# Designing an antibody Fv against an Immunity protein 35 domain

The target is an Immunity protein 35 domain-containing protein from Betaproteobacteria.

Target sequence: MTLDLSAAKRLALEYLAEQQAQPGGVPCAIVDSRVVEDNEGWYFAYQSVEFLTTGDINASLVGNWPVFVSRDGLRVGPRRPDKLR

Starting heavy and light variable domains, each numbered sequentially: VH: EVQLVESGGGLVQPGGSLRLSCVASGLTLSNSSMSWVRQAPGKGLEWVSAIYGKNGRTYYSDSVKGRFTISRDSSMNTLYLQMDSLRVEDTAVYFCARIGILLKGTSPLLDIFLDYWGQGTLVTVSS VL: QSVVTQPPSVSAAPGQKVTISCSGGSFITDDYGVSWYQQLPGTAPKLLIYDNKKRPSGIPDRFSGSKSGTSATLDITGLQTGDEADYYCGTEDEDEASYVFGGGTKLTVL

This is the structural model for those sequences.
């Protein structure tokens, strides 16, 4: 059974909400225009809500790997796309 | 004008510890992205560690992970590098640098570059 | 940790042009810009170029950069004896939220 994009995005949002609840966590949103897909699944780029709404570069996240969601939904977590793409 | 001044370098035995300081003026460290970069004598530049933005997320090169800790003290406007379990190969001039961040349109892909550098402090690890 | 390759040295006469290459295979990508740093003898590095071709204020236009594929270049025209320095390229390494430098190129002005 494989997920569609909408279901995969829901899992990515659940992951981000979990990370937001940790000490030092901040509200984040997926940047839909930067979602990447490959044979293994989807990569959901995200950024802090404060940066996306205010433009304050000091509120931006750097080094925040996209949330990867596997096609079967069993693997959810930070992962970078292949550099050679 | 942004100025960065490192201190705390010196001679230390293998297995020892040392804390480097970088005092900033012309910027507020508590919300700035900052890096440590080192250069072994006669060698090239090696990125060591960074602390990013208001949230203060920290990252380390594999060569120092678990041994070095980057931190900052907003009341003193000072960046630190705590170096533990020092090895001879850690011998280098250590620079602090500010990380500039480039917003690329509406993309979440942010570039970084090191736009202001201190003059460095020498750490020598030797018996 | 990473292999970003630069020629170890280049040389040219005053007034000439030199090109310094930076090749990184998997590290030089379309996603991140390449920066160039000048380190004059006995000094700290200084930013020359960021985002492949942008110059910070105060950097003359005889320094220029470009990037194509997995390779980047720094061109220096109208060479002066004061340009004699080590030059490093650098780029973000997204694997570890880290930064990587090339091995450095010593420029000699003959």
């Amino acid at each position: 059974m494989t997920l569609d994009l909408s279901a995969a995005k829901r899992l990515a949002l659940e992951y981000l909400a979990e990370q937001q609840a940790q000490p030092g966590g901040v509200p984040c949103a997926i940047v839909d225009s930067r979602v990447v897909e490959d044979n293994e699944g989807w990569y959901f780029a995200y950024q802090s809500v404060e940066f996306l709404t205010t433009g304050d570069i000091n509120a931006s996240l750097v080094g925040n790997w996209p949330v990867f969601v596997s096609r079967d939904g069993l693997r959810v977590g930070p992962r970078r796309p292949d550099k050679l793409r | 004008e942004v100025q960065l001044v490192e201190s705390g370098g010196g001679l230390v035995q293998p297995g020892g510890s040392l804390r480097l300081s970088c005092v900033a003026s012309g910027l507020t460290l508590s919300n700035s992205s900052m890096s440590w970069v080192r250069q072994a004598p006669g060698k090239g530049l090696e990125w060591v560690s960074a602390i990013y933005g208001k949230n203060g997320r920290t990252y380390y090169s594999d060569s120092v992970k678990g041994r070095f800790t980057i931190s900052r003290d907003s009341s003193m406007n000072t960046l630190y590098l705590q170096m533990d379990s020092l090895r001879v190969e850690d011998t280098a001039v250590y620079f602090c640098a500010r990380i500039g961040i480039l917003l690329k349109g509406t993309s979440p892909l942010l570039d970084i570059f090191l736009d202001y550098w201190g003059q460095g402090t020498l750490v020598t690890v030797s018996s | 940790q990473s292999v970003v390759t630069q020629p170890p040295s280049v040389s040219a006469a005053p007034g000439q042009k030199v090109t310094i290459s930076c090749s990184g295979g998997s590290f030089i990508t379309d996603d991140y810009g390449v920066s160039w740093y000048q380190q004059l003898p006995g000094t700290a590095p200084k930013l020359l170029i960021y985002d492949n071709k942008k110059r910070p204020s105060g950097i003359p236009d005889r320094f220029s950069g470009s990037k194509s594929g997995t390779s980047a270049t720094l061109d220096i025209t109208g060479l002066q004896t004061g340009d004699e320095a080590d030059y490093y390229c650098g780029t973000e390494d997204e694997d570890e939220a880290s930064y990587v430098f090339g091995g450095g190129t010593k420029l000699t002005v003959l």

The structures and binding outcomes described here are all computed predictions, not measurements.

## The heavy loops and the light CDR3

The first trial combines heavy N31T, in CDR-H1, with heavy L103Y, in CDR-H3, and predicted binding is stronger. The starting design has no reliable pose on the target. In the variant, heavy Thr31 rests against target Asn58, while heavy Tyr103 packs against target Phe51 and hydrogen-bonds to target Arg34. Tyrosine offers both an aromatic face and a hydroxyl, which plausibly suits these neighbors, though the gain belongs to the pair of edits. This variant becomes the current lead.

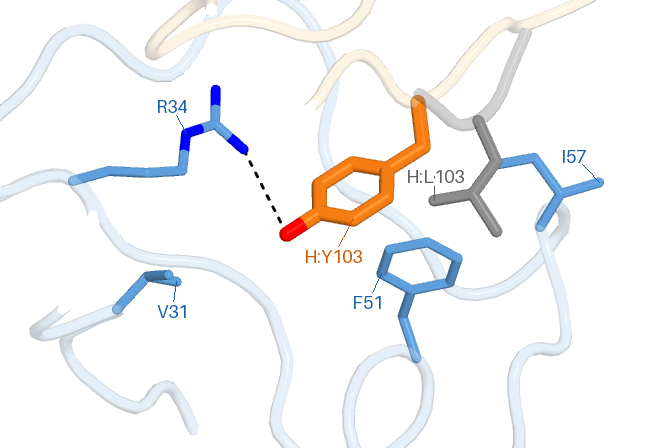
Heavy L103Y is shown with target Val31, Arg34, Phe51 and Ile57, with the old side chain gray, the new one orange and the target residues blue. In every panel, a dashed line is a polar contact in that particular model; the discussion ignores those that don't recur across predictions.

Heavy S107Q, in CDR-H3, is expected to give a weaker binder. Heavy Ser107 makes a backbone hydrogen bond to target Arg34, whereas the glutamine variant cannot be placed with confidence. The longer side chain may fit poorly in this loop arrangement, and serine stays.

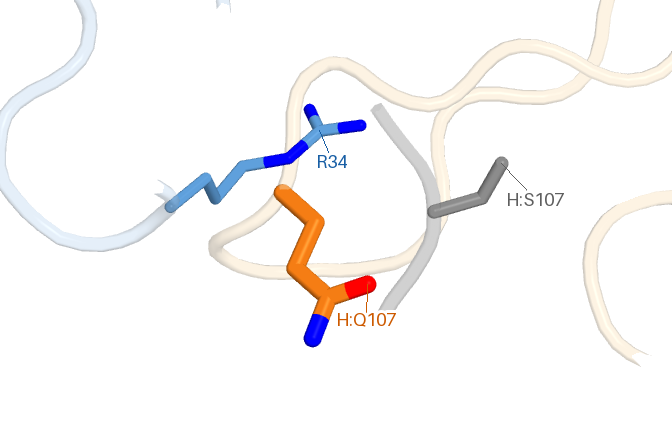
Heavy S107Q is laid onto the earlier pose beside target Arg34.

With heavy R57M in CDR-H2 and light E94V in CDR-L3, predicted binding is weaker. In the current lead, heavy Arg57 grazes target Gly24 and Leu61, and light Glu94 grazes target Trp65 and Arg80. The variant has no dependable pose. Removing an acid near Arg80 could be costly, but the two effects cannot be separated, and neither edit is kept.

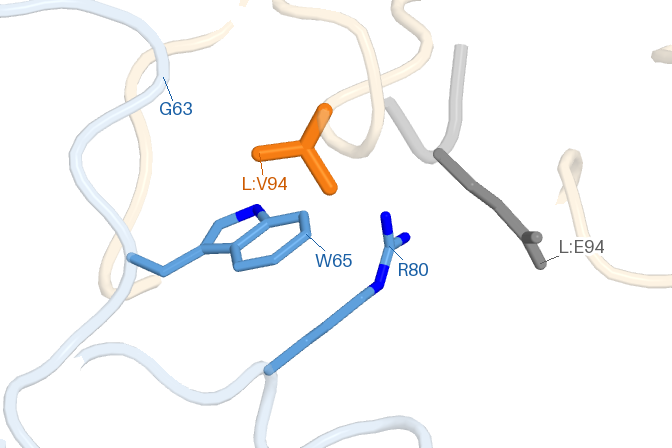
Light E94V is laid onto the earlier pose near target Gly63, Trp65 and Arg80.

Pairing heavy G105E in CDR-H3 with light E94R leaves predicted binding about the same. Heavy Glu105, like the glycine before it, only brushes target Arg34. Light Arg94 lies more fully against target Trp65 and Arg80 than glutamate does, but brings positive charge close to target Arg80 and Arg85. Light Asp95 gains a salt bridge to Arg80, while light Ala97 loses contact with target Val62. These gains and costs may cancel, and the current lead stands.

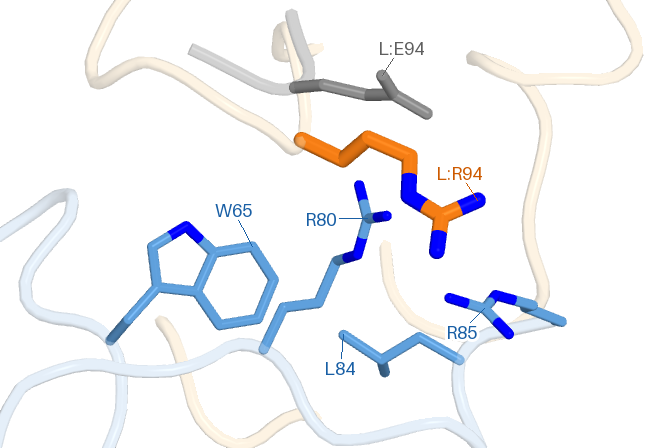
Light E94R is shown with target Trp65, Arg80, Leu84 and Arg85.

## Around target Glu50 to Val62

Heavy N55Y, in CDR-H2, is expected to make a stronger binder. Heavy Asn55 packs against target Val26. Tyrosine keeps that contact, reaches target Ala59 and hydrogen-bonds to target Glu50. Its ring probably helps by covering small nonpolar side chains while delivering a hydroxyl to the acid. Heavy Lys54 also settles against Glu50 and gives up its salt bridge to target Asp56, and heavy Tyr103 gains packing with target Arg34. The edit joins the current lead.

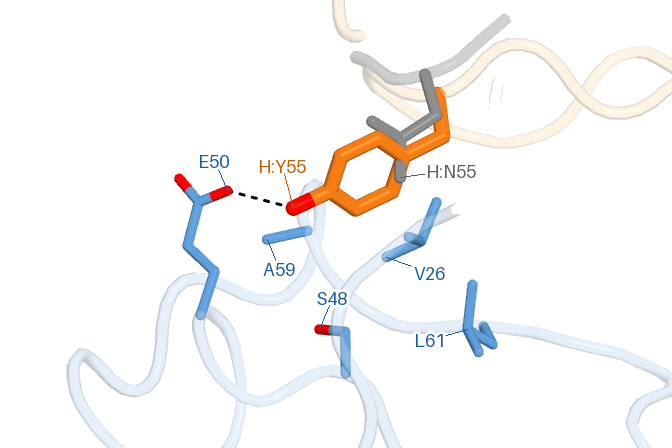
Heavy N55Y is shown with target Val26, Ser48, Glu50, Ala59 and Leu61.

Predicted binding is essentially unchanged by heavy I99V, at the base of CDR-H3. Neither side chain makes lasting contact with the target, so removing a methyl group alters little directly, although heavy Leu110 loses its contact with target Val62. Isoleucine is retained.

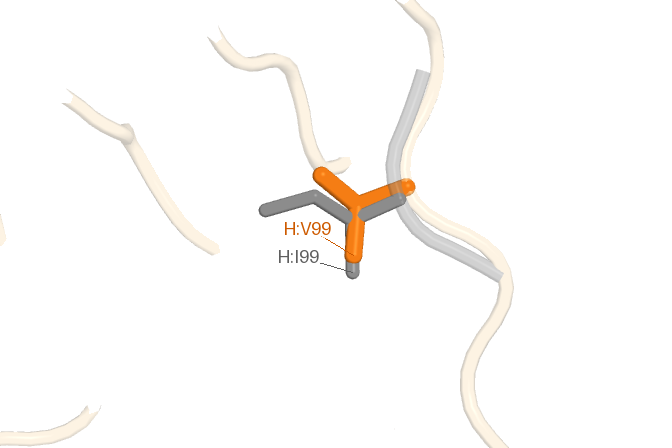
Heavy I99V is shown with no target residue close enough to draw.

Heavy I101F, also in CDR-H3, weakens predicted binding. Heavy Ile101 packs against target Ile57, and phenylalanine touches both Ile57 and Val62, but the pose shifts. Heavy Tyr103 loses its packing with target Arg34, heavy Leu109 leaves target Trp65, and heavy Ser107 exchanges its backbone hydrogen bond to Arg34 for a side-chain one. The bulkier ring appears to gain local contact at the expense of the rest of the loop, and it is not adopted.

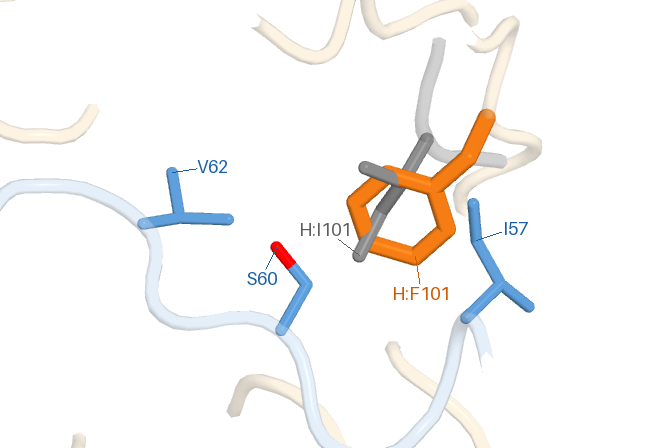
Heavy I101F is shown with target Ile57, Ser60 and Val62.

For heavy T31S, predicted binding stays about level. Without threonine's methyl group, heavy Ser31 only skims target Asn58, and heavy Lys54 also loses its packing there. That small amount of contact seems to matter little. The current lead keeps threonine.

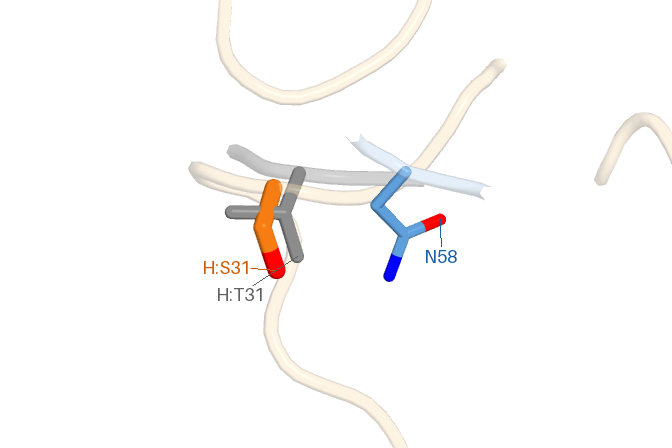
Heavy T31S is shown beside target Asn58.

## The edge near target Arg34

The next trial makes heavy P108D in CDR-H3, and predicted binding is stronger. Heavy Pro108 lies against target Pro66. In a shifted pose, aspartate instead packs against target Val31 and Arg34 and hydrogen-bonds to target Ser33. Heavy Tyr59 now meets target Gly63, heavy Leu110 meets target Ser60, and heavy Leu109 moves from target Trp65 to Arg34. Heavy Tyr103 loses its packing with Arg34, and heavy Ser107 its backbone hydrogen bond. Replacing rigid proline with a polar residue may let the loop settle more favorably. The edit is carried forward.

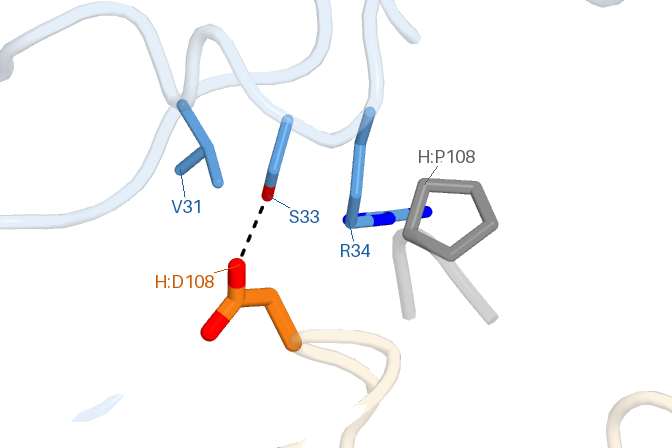
Heavy P108D is shown with target Val31, Ser33 and Arg34, with the old binder laid onto the new pose.

Changing the same position again, with heavy D108V, gives what is expected to be a weaker binder. Valine still packs against target Val31 and Arg34 and adds target Ala45, but its side chain cannot hydrogen-bond to target Ser33. Heavy Tyr59 and light Ala97 lose contact with target Gly63, as does heavy Leu110 with target Ser60. Polarity seems more useful here than extra nonpolar contact, so aspartate stays.

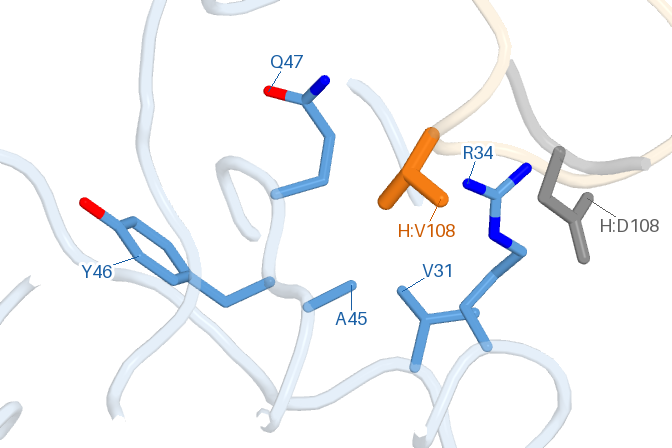
Heavy D108V is shown with target Val31, Arg34, Ala45, Tyr46 and Gln47, with the old binder laid onto the new pose.

## The target's Leu61 and Val62 loop and its surroundings

Heavy R57N together with light E92F, in CDR-L3, strengthens predicted binding. Heavy Arg57 by now packs against target Leu61, which the shorter asparagine only grazes. Light Glu92 scarcely reaches target Val62, whereas phenylalanine packs against it. Light Ala97 loses contact with target Gly63. An aromatic ring is a more natural partner for valine than a carboxylate is, but neither edit is tested alone, so the credit is shared. Both enter the current lead.

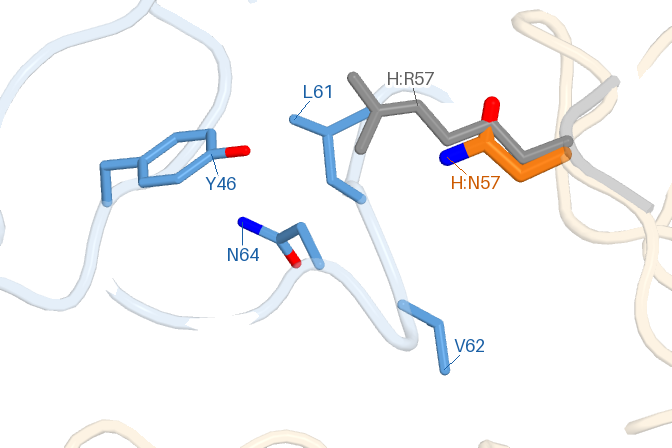
Heavy R57N is shown with target Tyr46, Leu61, Val62 and Asn64.

Predicted binding is weaker with heavy L109V, in CDR-H3. Neither leucine nor valine holds a steady target contact in this background. The variant even gains a hydrogen bond from heavy Tyr103 to target Ser60, and light Thr29 and Asp95 reach target Arg85 through packing and a salt bridge, respectively. The contacts do not explain the decline. Leucine remains.

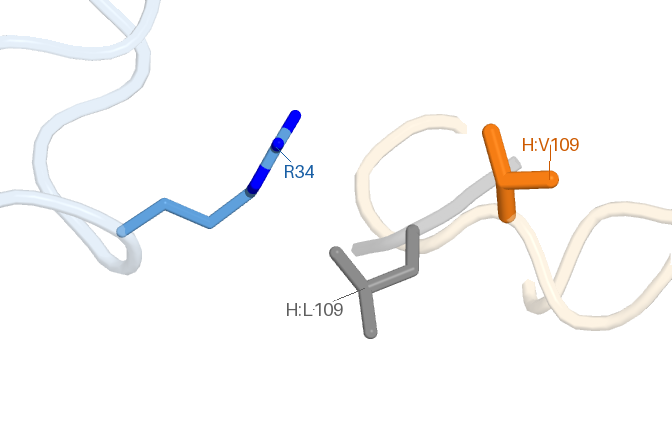
Heavy L109V is shown near target Arg34.

Combining heavy Y52V and Y55S in CDR-H2 is expected to give a far weaker binder. Heavy Tyr52 packs against target Val62, while heavy Tyr55 covers target Val26, Ala59 and Leu61 and hydrogen-bonds to target Glu50. With both rings gone, no reliable pose emerges. The small replacements probably cannot span the same surface, although the share of each is unknown. Both tyrosines are kept.

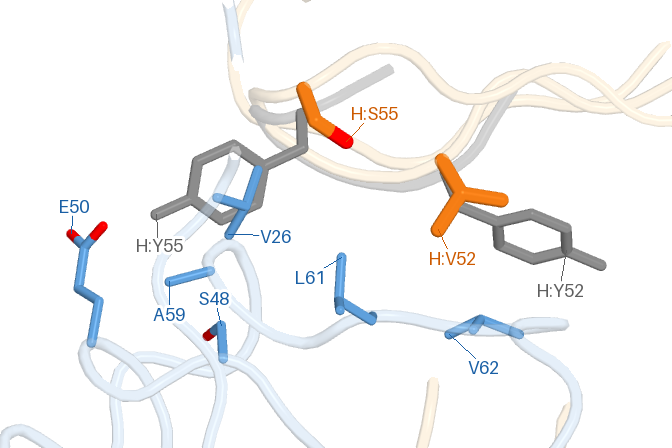
Heavy Y55S and Y52V are laid onto the earlier pose with target Val26, Ser48, Glu50, Ala59, Leu61 and Val62.

## The CDR-H3 tip and CDR-L1

Heavy S107T makes no clear difference to predicted binding. Heavy Ser107 now only brushes target Arg34. Threonine packs against target Val31, and heavy Tyr103 gains a hydrogen bond to the backbone of target Leu61. A small side chain seems to be accommodated here, but the new contacts bring no evident benefit, and serine stays.

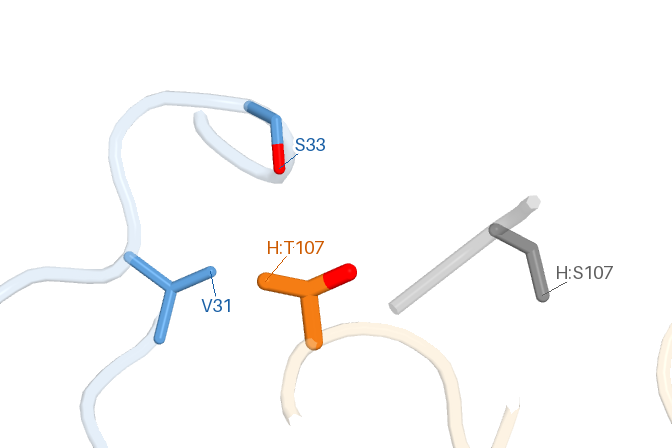
Heavy S107T is shown with target Val31 and Ser33, with the old binder laid onto the new pose.

With light T29N, in CDR-L1, the design is expected to bind about as well as the current lead. Neither polar side chain engages the target consistently, which probably explains the indifference. The edit is set aside.

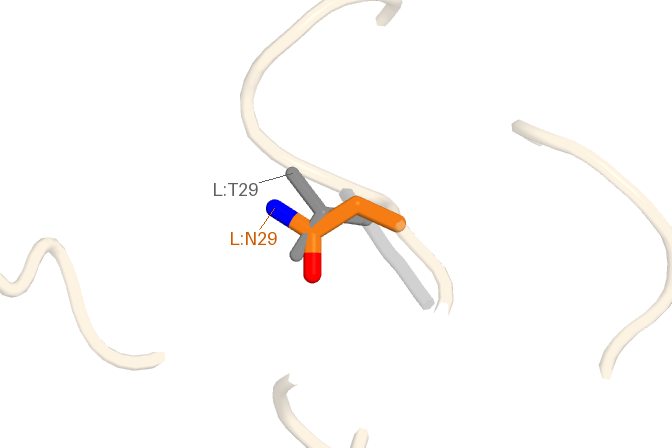
Light T29N is shown with no target residue within drawing range.

When heavy S107T and light T29N are made together, predicted binding again holds steady. Heavy Thr107 trades serine's marginal contact with target Arg34 for packing against target Val31, and light Asn29 stays out of the interface. The edits show no sign of cooperating, and neither is carried forward.

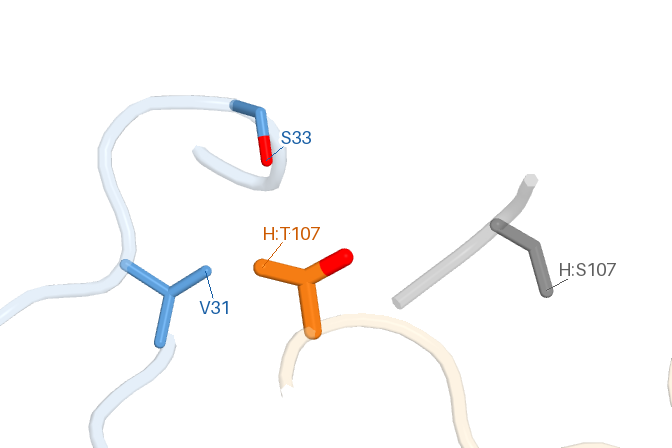
Heavy S107T from the paired variant is shown with target Val31 and Ser33, with the old binder laid onto the new pose.

Heavy T106E, in CDR-H3, also leaves predicted binding much as it is. Neither threonine nor glutamate makes a persistent target contact, so the added charge apparently finds no partner. The current lead is unchanged.

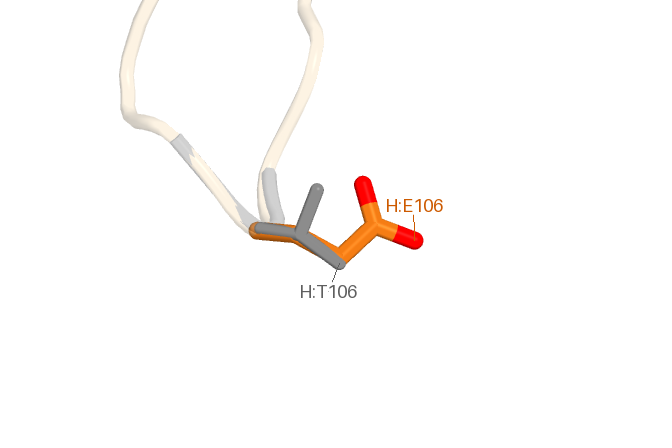
Heavy T106E is shown with no target residue near enough to draw.

Heavy D108Q is expected to give a binder of similar strength. In the current lead, heavy Asp108 only grazes target Arg34, and glutamine does the same. The negative charge and the earlier bond to target Ser33 therefore seem dispensable in this background. Alongside the proline and valine results, this suggests a general preference for a polar residue. Aspartate is retained.

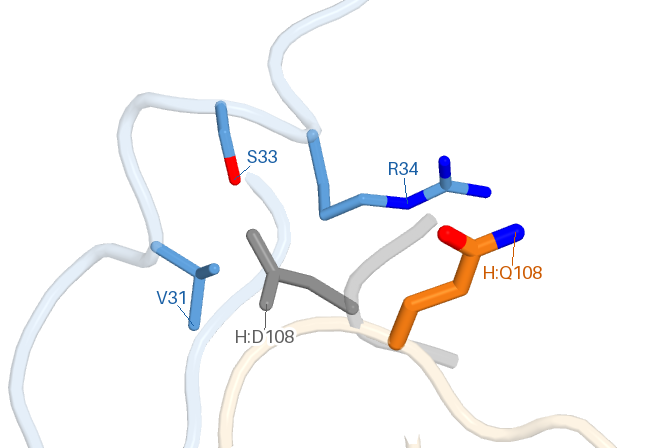
Heavy D108Q is shown with target Val31, Ser33 and Arg34.

## What the target wants from a binder

The best design carries heavy N31T, N55Y, R57N, L103Y and P108D, with light E92F. Its interface is modelled with confidence, and its predicted binding is far stronger than that of the starting design.

Final sequences: VH: EVQLVESGGGLVQPGGSLRLSCVASGLTLSTSSMSWVRQAPGKGLEWVSAIYGKYGNTYYSDSVKGRFTISRDSSMNTLYLQMDSLRVEDTAVYFCARIGILYKGTSDLLDIFLDYWGQGTLVTVSS VL: QSVVTQPPSVSAAPGQKVTISCSGGSFITDDYGVSWYQQLPGTAPKLLIYDNKKRPSGIPDRFSGSKSGTSATLDITGLQTGDEADYYCGTFDEDEASYVFGGGTKLTVL

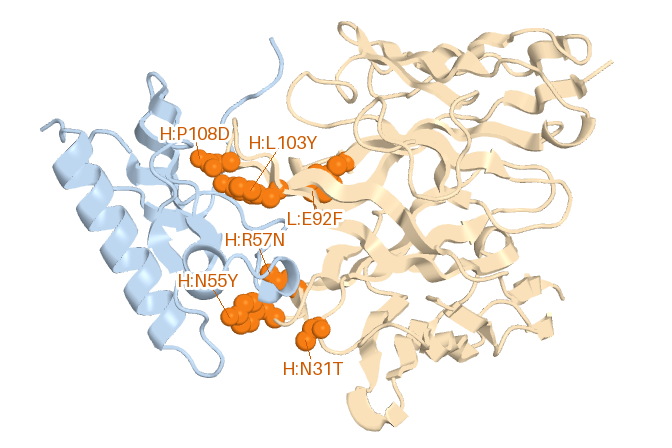
The whole final complex is shown with the target pale blue, the binder pale orange and the side chains that differ from the start as orange spheres.

The predictions favor aromatic and aliphatic cover over the target's exposed nonpolar residues. Heavy Tyr55 spans target Val26, Ala59 and Leu61, while heavy Tyr52 and light Phe92 pack against target Val62. Heavy Ile101 and Tyr103 share target Ile57, and Tyr103 also meets target Phe51.

Polar partners complete the modelled interface. Target Glu50 takes a hydrogen bond from heavy Tyr55 and a salt bridge from heavy Lys54. That lysine also packs against target Asn58 and Ala59 and forms a backbone-to-backbone hydrogen bond with Asn58, where either threonine or serine serves at heavy position 31. Heavy Tyr59 hydrogen-bonds to the backbone of target Val62 and Gly63. Light Glu94 forms salt bridges with target Arg80 and Lys83, and light Asp95 pairs with Arg80 and makes a backbone hydrogen bond to target Trp65. Acids suit this basic patch, although no trial isolates their value.

In CDR-H3, the predictions favor isoleucine over phenylalanine at 101, a small residue at 107, a polar residue over proline or valine at 108, and leucine over valine at 109. Above all, they argue against shrinking heavy Tyr52 and Tyr55 together, and they caution against adding local contact that costs contacts elsewhere.